Substitutions in an antibody Fv against the molybdopterin synthase sulfur carrier subunit

The target was the molybdopterin synthase sulfur carrier subunit from Pseudomonadota.

Target sequence: MLRVLFFGRIREELGCAHLSLEHDESTADLERLQQELVAANSEKWAQVLSADNIIRAVNQQVAQGNVALCDGDEVAFFPPVTGG

Starting Fv sequence: VH: QVQLQESGPGLVKPSQTLSLTCSFSGFSFTSGIIEVGWIRQPSGKGLEWLAYIYSREGTNYNPSLKSRLTISKDTSKNQVSLKITSVTAADTAVYFCARALNNAVDYWGQGTLVTVSS VL: DIQMTQSTSSLSASVGDRVTITCRASQRLDGDVAWYQQKPGKAVKLLIYYTSVLQSGVPSRFSGSGSGTDYTLTISSLQQEDFATYFCQQNEGDIWTFGQGTKLEIK

Co-folded model of the target and the binder:
Amino acid sequence: MLRVLFFGRIREELGCAHLSLEHDESTADLERLQQELVAANSEKWAQVLSADNIIRAVNQQVAQGNVALCDGDEVAFFPPVTGG
Amino acid sequence: QVQLQESGPGLVKPSQTLSLTCSFSGFSFTSGIIEVGWIRQPSGKGLEWLAYIYSREGTNYNPSLKSRLTISKDTSKNQVSLKITSVTAADTAVYFCARALNNAVDYWGQGTLVTVSS
Amino acid sequence: DIQMTQSTSSLSASVGDRVTITCRASQRLDGDVAWYQQKPGKAVKLLIYYTSVLQSGVPSRFSGSGSGTDYTLTISSLQQEDFATYFCQQNEGDIWTFGQGTKLEIK
């Protein structure tokens, strides 16, 4: 199983703070995970999660590009930090 | 259009195994985020979650009933089944099939009554 | 296990009233609270998820709020079709837990 967390504006726009889903070949990396989330949900999820500037982390470490996922991993999505 | 329909025996004798089947349509049970499961309601009482299953391998059971429950699926038939062993009168209830997405049960079947009586 | 408690088992109200139904969790939640409407002879309906998000097709007179351990469902102007039993629910920790229900009856 994977755990997915949503923070800030992403959490509010999706109406979801966290969820669990199966880890297998269909969710073997970040890009596949995002496709799975979008496919199960409304177009709003596609719009929110496809933004180029969202920050993704795996096990509390910011991901650089597409990253492989292991069973038990925690994936988090953050909005970008904007300057004041 | 999402639809869920329960099928069950109506009457079961004490100590036997209760078997329920949910046939569903209108969504793809291939996504690893969708859960299909069972909730029951004894007459005049509240709702009690029993179990759910993910499309591939994941299952979760109500801990208080886990030793008596088995949830399974047949993906070729779009069916999810529940077995409850060693039933007693306390298992008499309306049984609902349910789909959950995003931590909420967004579709419910109409329910099927199962009575446990000698 | 997290328990959800609806301390009021029934309420009486009139059409047009503002009605609030409460639910208390046995520990703090992260906003994963949903509300359901059950009428005899009809399928259970999801009204609200994630504390305050209205499900598609649900009238705007329904609203939800809360945080921590205390959550509420509000009907701002009660209609004849709103007389039903209402359940709160959480699924933190991959367990679906429901409140006991609050039956809303005509006065």
């Amino acid at each position: 199983m994977l755990r997915v967390l949503f923070f800030g504006r992403i959490r509010e726009e999706l109406g979801c703070a966290h969820l669990s889903l199966e880890h297998d070949e269909s969710t073997a990396d970040l890009e596949r995970l995002q496709q799975e989330l979008v496919a199960a949900n409304s177009e709003k999820w596609a719009q929110v999660l496809s933004a180029d500037n969202i920050i993704r982390a795996v096990n509390q470490q910011v991901a650089q590009g597409n990253v492989a996922l292991c069973d038990g991993d925690e994936v988090a999505f953050f909005p970008p930090v904007t300057g004041g | 259009q999402v639809q869920l329909q329960e099928s069950g025996p109506g009457l079961v004798k004490p100590s036997q195994t209760l078997s329920l089947t949910c046939s569903f349509s209108g969504f793809s049970f291939t996504s690893g985020i969708i859960e299909v499961g069972w909730i029951r309601q004894p007459s005049g009482k509240g709702l009690e979650w029993l179990a759910y299953i993910y499309s591939r391998e994941g299952t979760n059971y109500n801990p208080s009933l886990k030793s008596r429950l088995t949830i399974s699926k047949d993906t070729s038939k779009n069916q999810v089944s529940l077995k409850i062993t060693s039933v007693t009168a306390a298992d008499t209830a309306v049984y609902f099939c349910a789909r959950a997405l995003n931590n909420a049960v967004d579709y419910w079947g109409q329910g099927t009554l199962v009575t446990v009586s000698s | 296990d997290i328990q959800m408690t609806q301390s009021t088992s029934s309420l009486s109200a009139s059409v047009g009233d503002r009605v609030t139904i409460t639910c208390r969790a046995s520990q703090r939640l992260d906003g994963d609270v949903a509300w359901y409407q059950q009428k005899p002879g009809k399928a259970v309906k999801l009204l609200i998820y994630y504390t305050s998000v209205l499900q598609s097709g649900v009238p705007s007179r329904f609203s939800g709020s809360g945080s921590g351990t205390d959550y509420t469902l509000t009907i701002s102007s009660l209609q004849q079709e709103d007389f039903a039993t209402y359940f709160c629910q959480q699924n933190e920790g991959d367990i679906w837990t429901f409140g006991q229900g609050t039956k809303l009856e005509i006065k």

All structures and binding effects described here were predicted by computation, and none was measured in an experiment.

Mutant 1. The substitution H:R56A, in CDR-H2, reduced predicted binding relative to the starting Fv, which served as the first template. (H: and L: mark the heavy and light chains, target residues have no prefix, and each chain is numbered sequentially.) Alanine removed a long, positively charged side chain, but neither Fv could be placed reliably on the target, so no particular contact explained the loss.

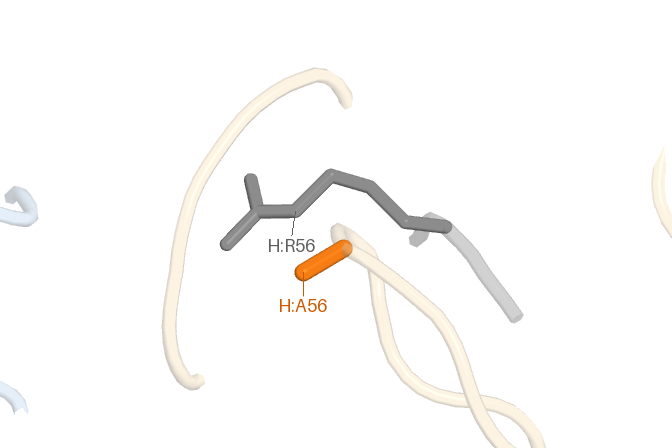
H:R56A, with the earlier binder laid onto the new pose, the old side chain gray and the new one orange; target residues, blue in close-ups, are too distant to be drawn here. In every panel, a dashed line is a polar contact in that particular model; the text follows the consensus of the predictions, so the two can differ.

Mutant 2. Combining H:N102M in CDR-H3 with L:E92S in CDR-L3 gave a mutant that scored below the template. One substitution made a polar side chain hydrophobic, and the other removed a negative charge. The binding mode remained uncertain, and their effects could not be separated.

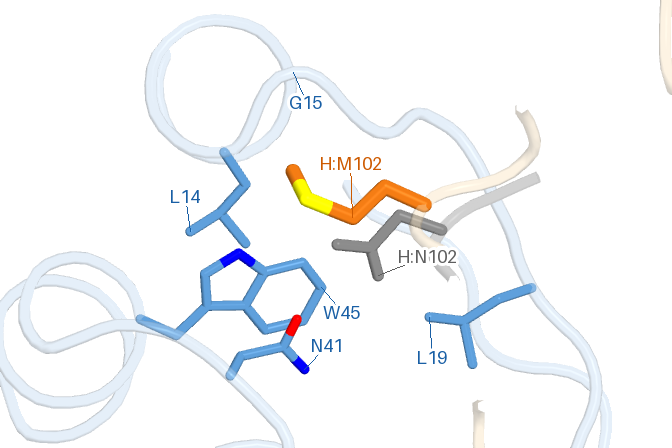
H:N102M with target residues Leu14, Gly15, Leu19, Asn41 and Trp45.

Mutant 3. With H:R56S in CDR-H2 and L:Y50L in CDR-L2, predicted binding was reduced. The pair gave up a positive charge and an aromatic ring, and with no dependable model of the complex, either could have been responsible.

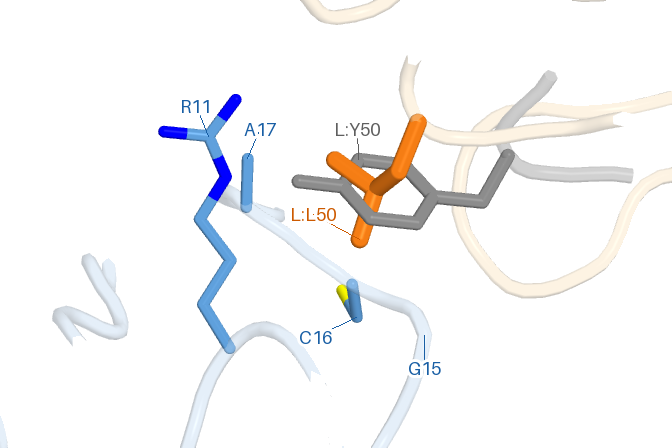
L:Y50L with target residues Arg11, Gly15, Cys16 and Ala17.

Mutant 4. The single substitution L:Y50M scored below the template. Methionine kept some hydrophobic bulk but lacked the rigid ring and hydroxyl of tyrosine. One of those features may have been useful, although the orientation of the Fv was too uncertain to show how.

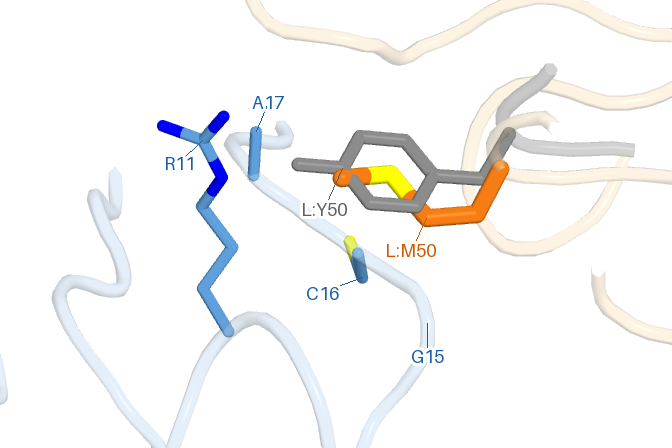
L:Y50M with target residues Arg11, Gly15, Cys16 and Ala17.

Mutant 5. H:N102S reduced predicted binding. Serine, though also polar, was evidently no replacement for the longer asparagine in CDR-H3. There were no trustworthy contacts to supply a reason.

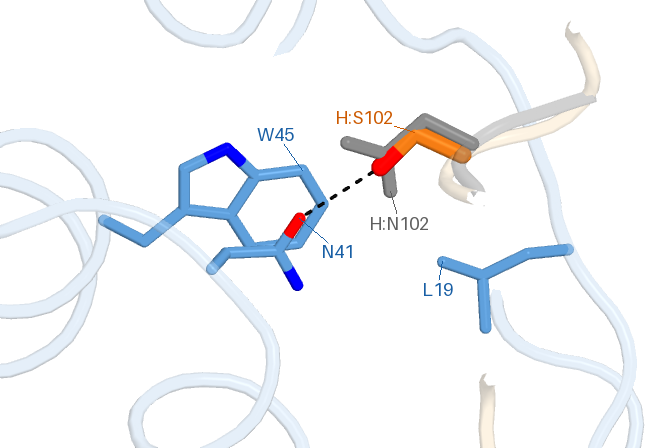
H:N102S with target residues Leu19, Asn41 and Trp45.

Mutant 6. At the neighboring CDR-H3 position, H:L101K scored below the template. A charged side chain replaced a hydrophobic one, but the complex was still too poorly defined to explain the result. The starting Fv remained the template.

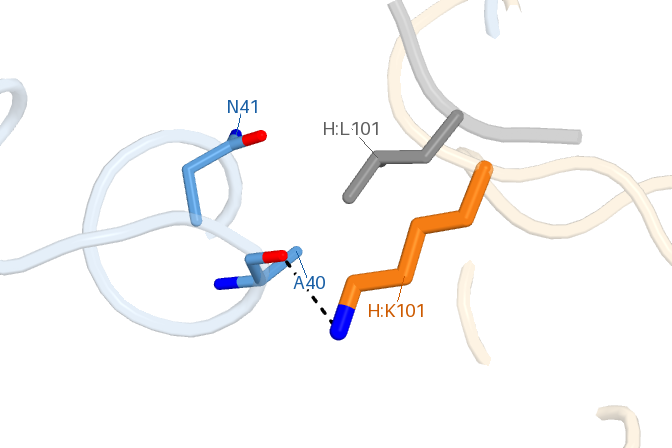
H:L101K with target residues Ala40 and Asn41.

Mutant 7. L:V53W, in CDR-L2, improved predicted binding, and for the first time the Fv took up a well-defined position on the target. L:Trp53 lay against Glu13, Leu14 and Gly15, where a target helix gives way to a loop. Glycine leaves the backbone exposed, and the broad indole ring probably covered this surface in a way that the short valine could not. This mutant became the template.

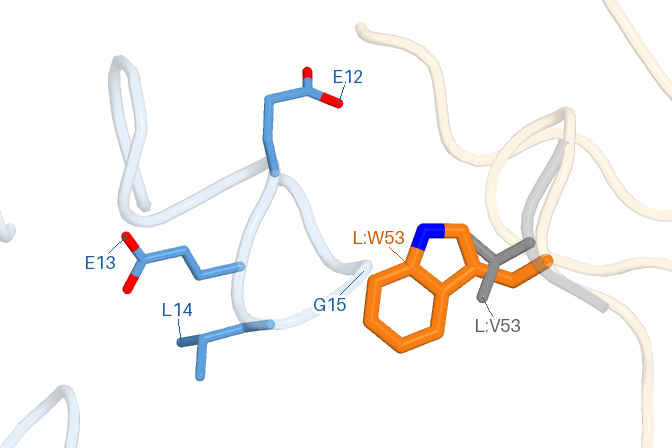
L:V53W with target residues Glu12, Glu13, Leu14 and Gly15.

Mutant 8. L:D32P in CDR-L1, together with L:W53N, scored far below the template. In the template, L:Asp32 rested against Ala17 and His18 and formed hydrogen bonds to the backbone of both and to the His18 side chain. Proline had no polar side chain to continue these bonds, while asparagine offered much less surface than L:Trp53. The mutant lost its defined binding mode, and either substitution could have contributed.

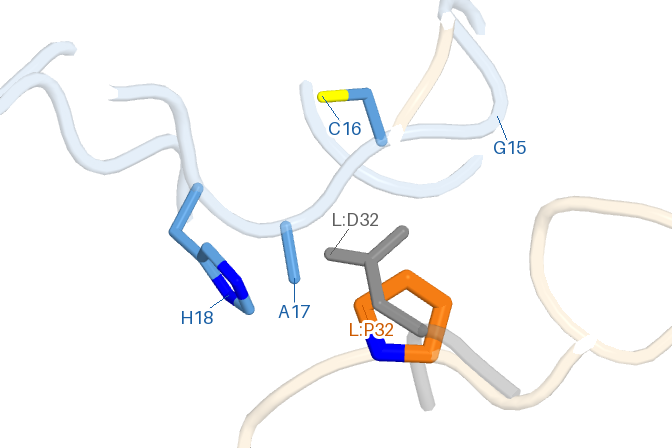
L:D32P, laid onto the template's pose, with target residues Gly15, Cys16, Ala17 and His18.

Mutant 9. Predicted binding was greatly reduced by H:Y54E in CDR-H2. H:Tyr54 had packed against Met1 and Glu22, whereas the mutant could not be placed with confidence. Glutamate removed the aromatic surface and would have brought a negative charge close to Glu22, so lost packing and repulsion were both plausible causes.

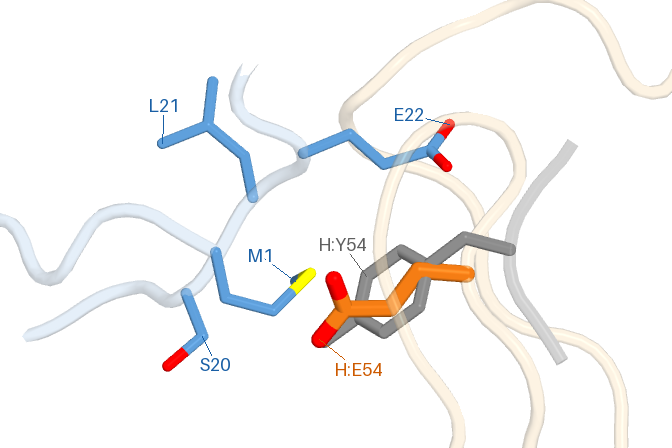
H:Y54E, laid onto the template's pose, with target residues Met1, Ser20, Leu21 and Glu22.

Mutant 10. The pair H:R56T and L:E92I scored far below the template and left the binding mode unresolved. H:Arg56 had formed salt bridges with Glu22, Asp24 and Glu36, as well as a hydrogen bond from its backbone to Glu22. L:Glu92 had only grazed Arg3 and His18. Removing the arginine from an acidic patch seemed the likelier cause, although the double substitution did not isolate it.

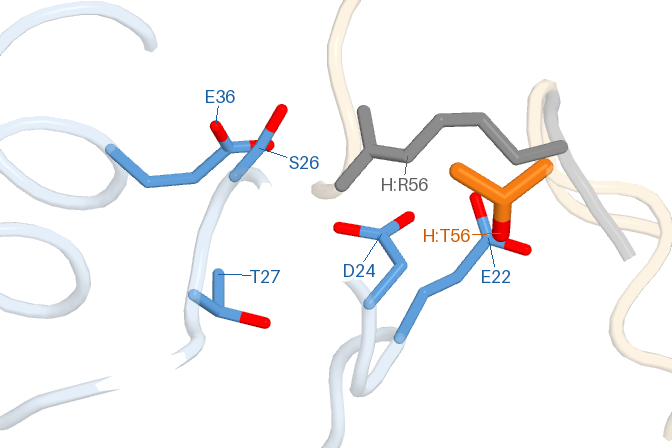
H:R56T, laid onto the template's pose, with target residues Glu22, Asp24, Ser26, Thr27 and Glu36.

Mutant 11. H:G32M, in CDR-H1, scored above the template. The glycine had made backbone hydrogen bonds to Glu22 and Glu36; methionine instead packed against both residues and Thr27. Nearby, H:Arg56 lost its salt bridges to Glu22 and Glu36 and its packing against Asp24. Elsewhere, H:Asn103 gained packing against His18, L:Asp32 reached Cys16, and the backbone of L:Asp30 formed a hydrogen bond to Arg11. The added contact from a flexible, nonpolar side chain, together with these adjustments, apparently outweighed the lost polar bonds. H:G32M joined L:V53W in the template.

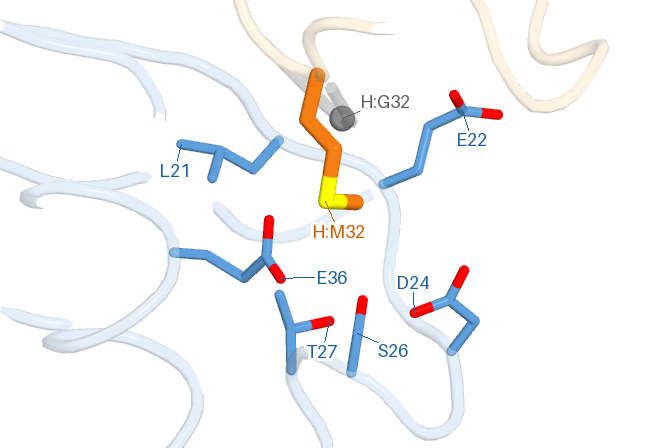
H:G32M with target residues Leu21, Glu22, Asp24, Ser26, Thr27 and Glu36.

Mutant 12. H:R56N greatly reduced predicted binding. In the template, H:Arg56 still lay along Glu22, bonded to it through the backbone, and formed a salt bridge with Asp24. With the shorter, neutral asparagine, no reliable complex emerged. Because this substitution was made alone, it showed that the arginine mattered to the prediction, probably for both its reach and its charge.

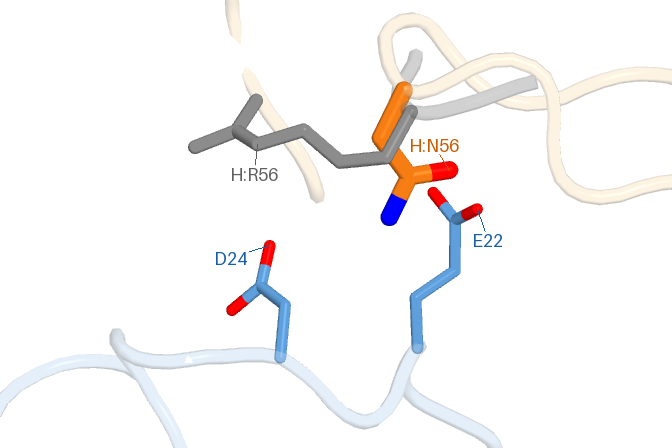
H:R56N, laid onto the template's pose, with target residues Glu22 and Asp24.

Mutant 13. When L:D32N was combined with L:W53R, the mutant scored far below the template. L:Asn32 kept packing and a hydrogen bond with His18, but lost the bonds to the backbone of Ala17 and His18 and the packing against Cys16 and Ala17. L:Arg53 exchanged the tryptophan's contacts for a hydrogen bond to the backbone of Glu12. With both sites altered, this mutant alone could not show which loss mattered more.

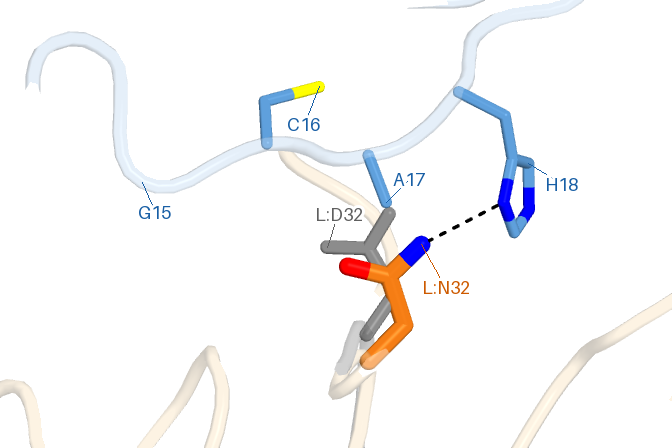
L:D32N with target residues Gly15, Cys16, Ala17 and His18.

Mutant 14. In CDR-H3, H:N103L sharply reduced predicted binding. H:Asn103 had packed against His18 and formed a hydrogen bond to its backbone, whereas the mutant had no settled position on the target. Leucine is similar in size but its side chain cannot form hydrogen bonds, which suggested that this stretch of backbone needed a polar partner.

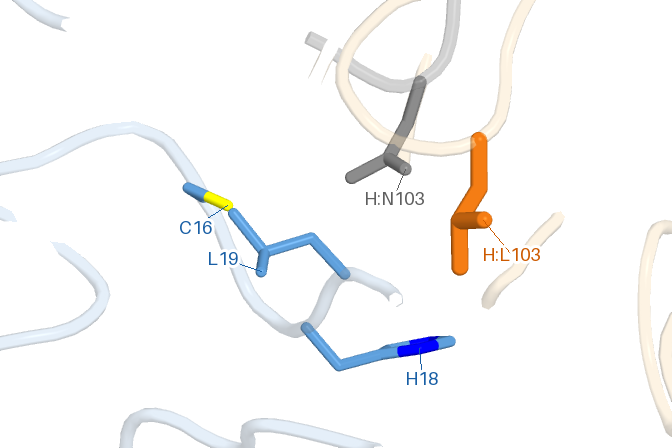
H:N103L with target residues Cys16, His18 and Leu19.

Mutant 15. L:W53R on its own left predicted binding essentially unchanged. Packing against Glu13, Leu14 and Gly15 again gave way to a hydrogen bond to the Glu12 backbone, apparently an even exchange, and the template kept its tryptophan. The result pointed to L:D32N as the damaging substitution in mutant 13, at least alongside L:Arg53. A carboxylate accepts hydrogen bonds through both oxygens, which may explain why it suited the backbone of Ala17 and His18 better than an amide did.

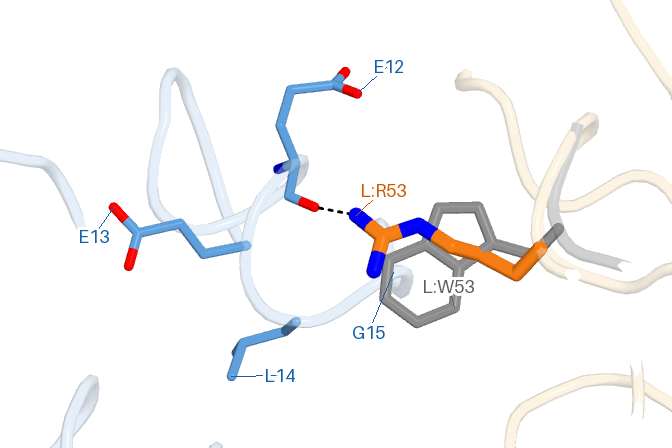
L:W53R with target residues Glu12, Glu13, Leu14 and Gly15.

Mutant 16. H:E57G in CDR-H2 and L:G93N in CDR-L3 together improved predicted binding. H:Glu57 had only brushed Glu22, whereas H:Gly57 formed a backbone hydrogen bond to it. L:Gly93 had made marginal contact with Arg3, and L:Asn93 had no persistent partner. In addition, H:Arg56 gained a hydrogen bond to Ser26. L:Asp30 gave up its contacts with Ala17 and His18 and traded its backbone bond to Arg11 for packing and a salt bridge with that residue. Removing a negative charge beside Glu22 was a plausible source of the gain, but neither substitution was tested alone. Both were carried into the template.

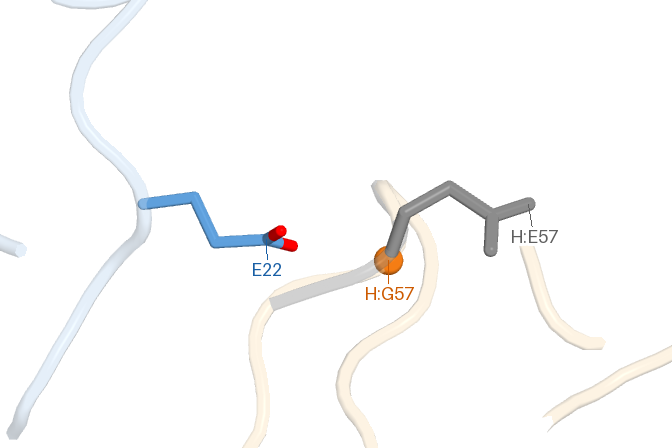
H:E57G with target residue Glu22.

Mutant 17. L:D30W, in CDR-L1, scored about level with the template. Tryptophan lost the salt bridge to Arg11 but still lay against that residue and extended over Arg3, Leu5, Ala17 and His18. The broader packing appeared to offset the lost charge pair without exceeding it, so L:Asp30 was retained.

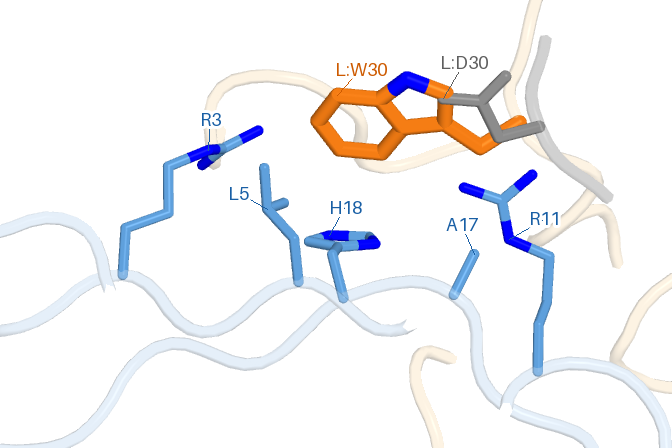
L:D30W with target residues Arg3, Leu5, Arg11, Ala17 and His18.

The best design overall was mutant 16, which carried H:G32M, H:E57G, L:V53W and L:G93N. It scored far above the starting Fv, and its interface was predicted with confidence.

Final Fv sequence: VH: QVQLQESGPGLVKPSQTLSLTCSFSGFSFTSMIIEVGWIRQPSGKGLEWLAYIYSRGGTNYNPSLKSRLTISKDTSKNQVSLKITSVTAADTAVYFCARALNNAVDYWGQGTLVTVSS VL: DIQMTQSTSSLSASVGDRVTITCRASQRLDGDVAWYQQKPGKAVKLLIYYTSWLQSGVPSRFSGSGSGTDYTLTISSLQQEDFATYFCQQNENDIWTFGQGTKLEIK

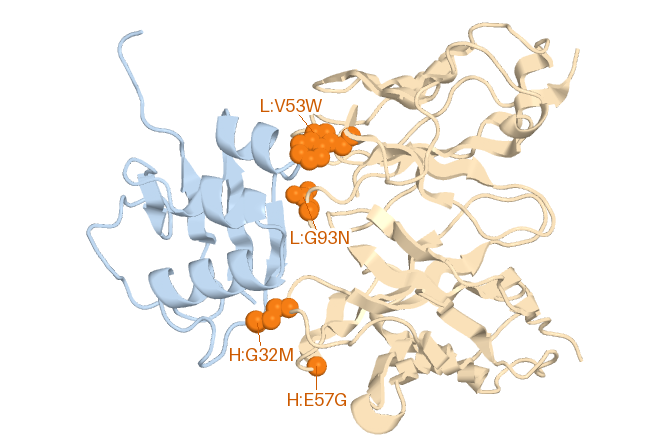
The whole final complex, with the target pale blue, the binder pale orange and the side chains that differ from the start as orange spheres.

Taken together, the predictions favored a binder that engaged two regions of this target. Around the acidic loop containing Glu22 and Asp24, they favored a long, positive side chain at H:56, an aromatic ring at H:54 and methionine for packing at H:32. Glycine at H:57 also suited this region, although it was tested only with L:Asn93. Along the stretch from Arg11 to His18, they favored short polar side chains that bonded to the target backbone, namely aspartate at L:32 and asparagine at H:103. Beside these, L:Tyr50 packed against Arg11, Glu12, Gly15 and Cys16 and formed a hydrogen bond to Glu12. There was more latitude at L:53, where tryptophan scored above valine and arginine served about as well as tryptophan, and at L:30, where a salt bridge and broad aromatic packing were comparable.

The substitutions that the predictions most disfavored were those that shortened and neutralized H:Arg56, put a negative charge at H:54 beside Glu22, or removed the hydrogen bonds from L:Asp32 and H:Asn103 to the target backbone, even with a side chain of similar size.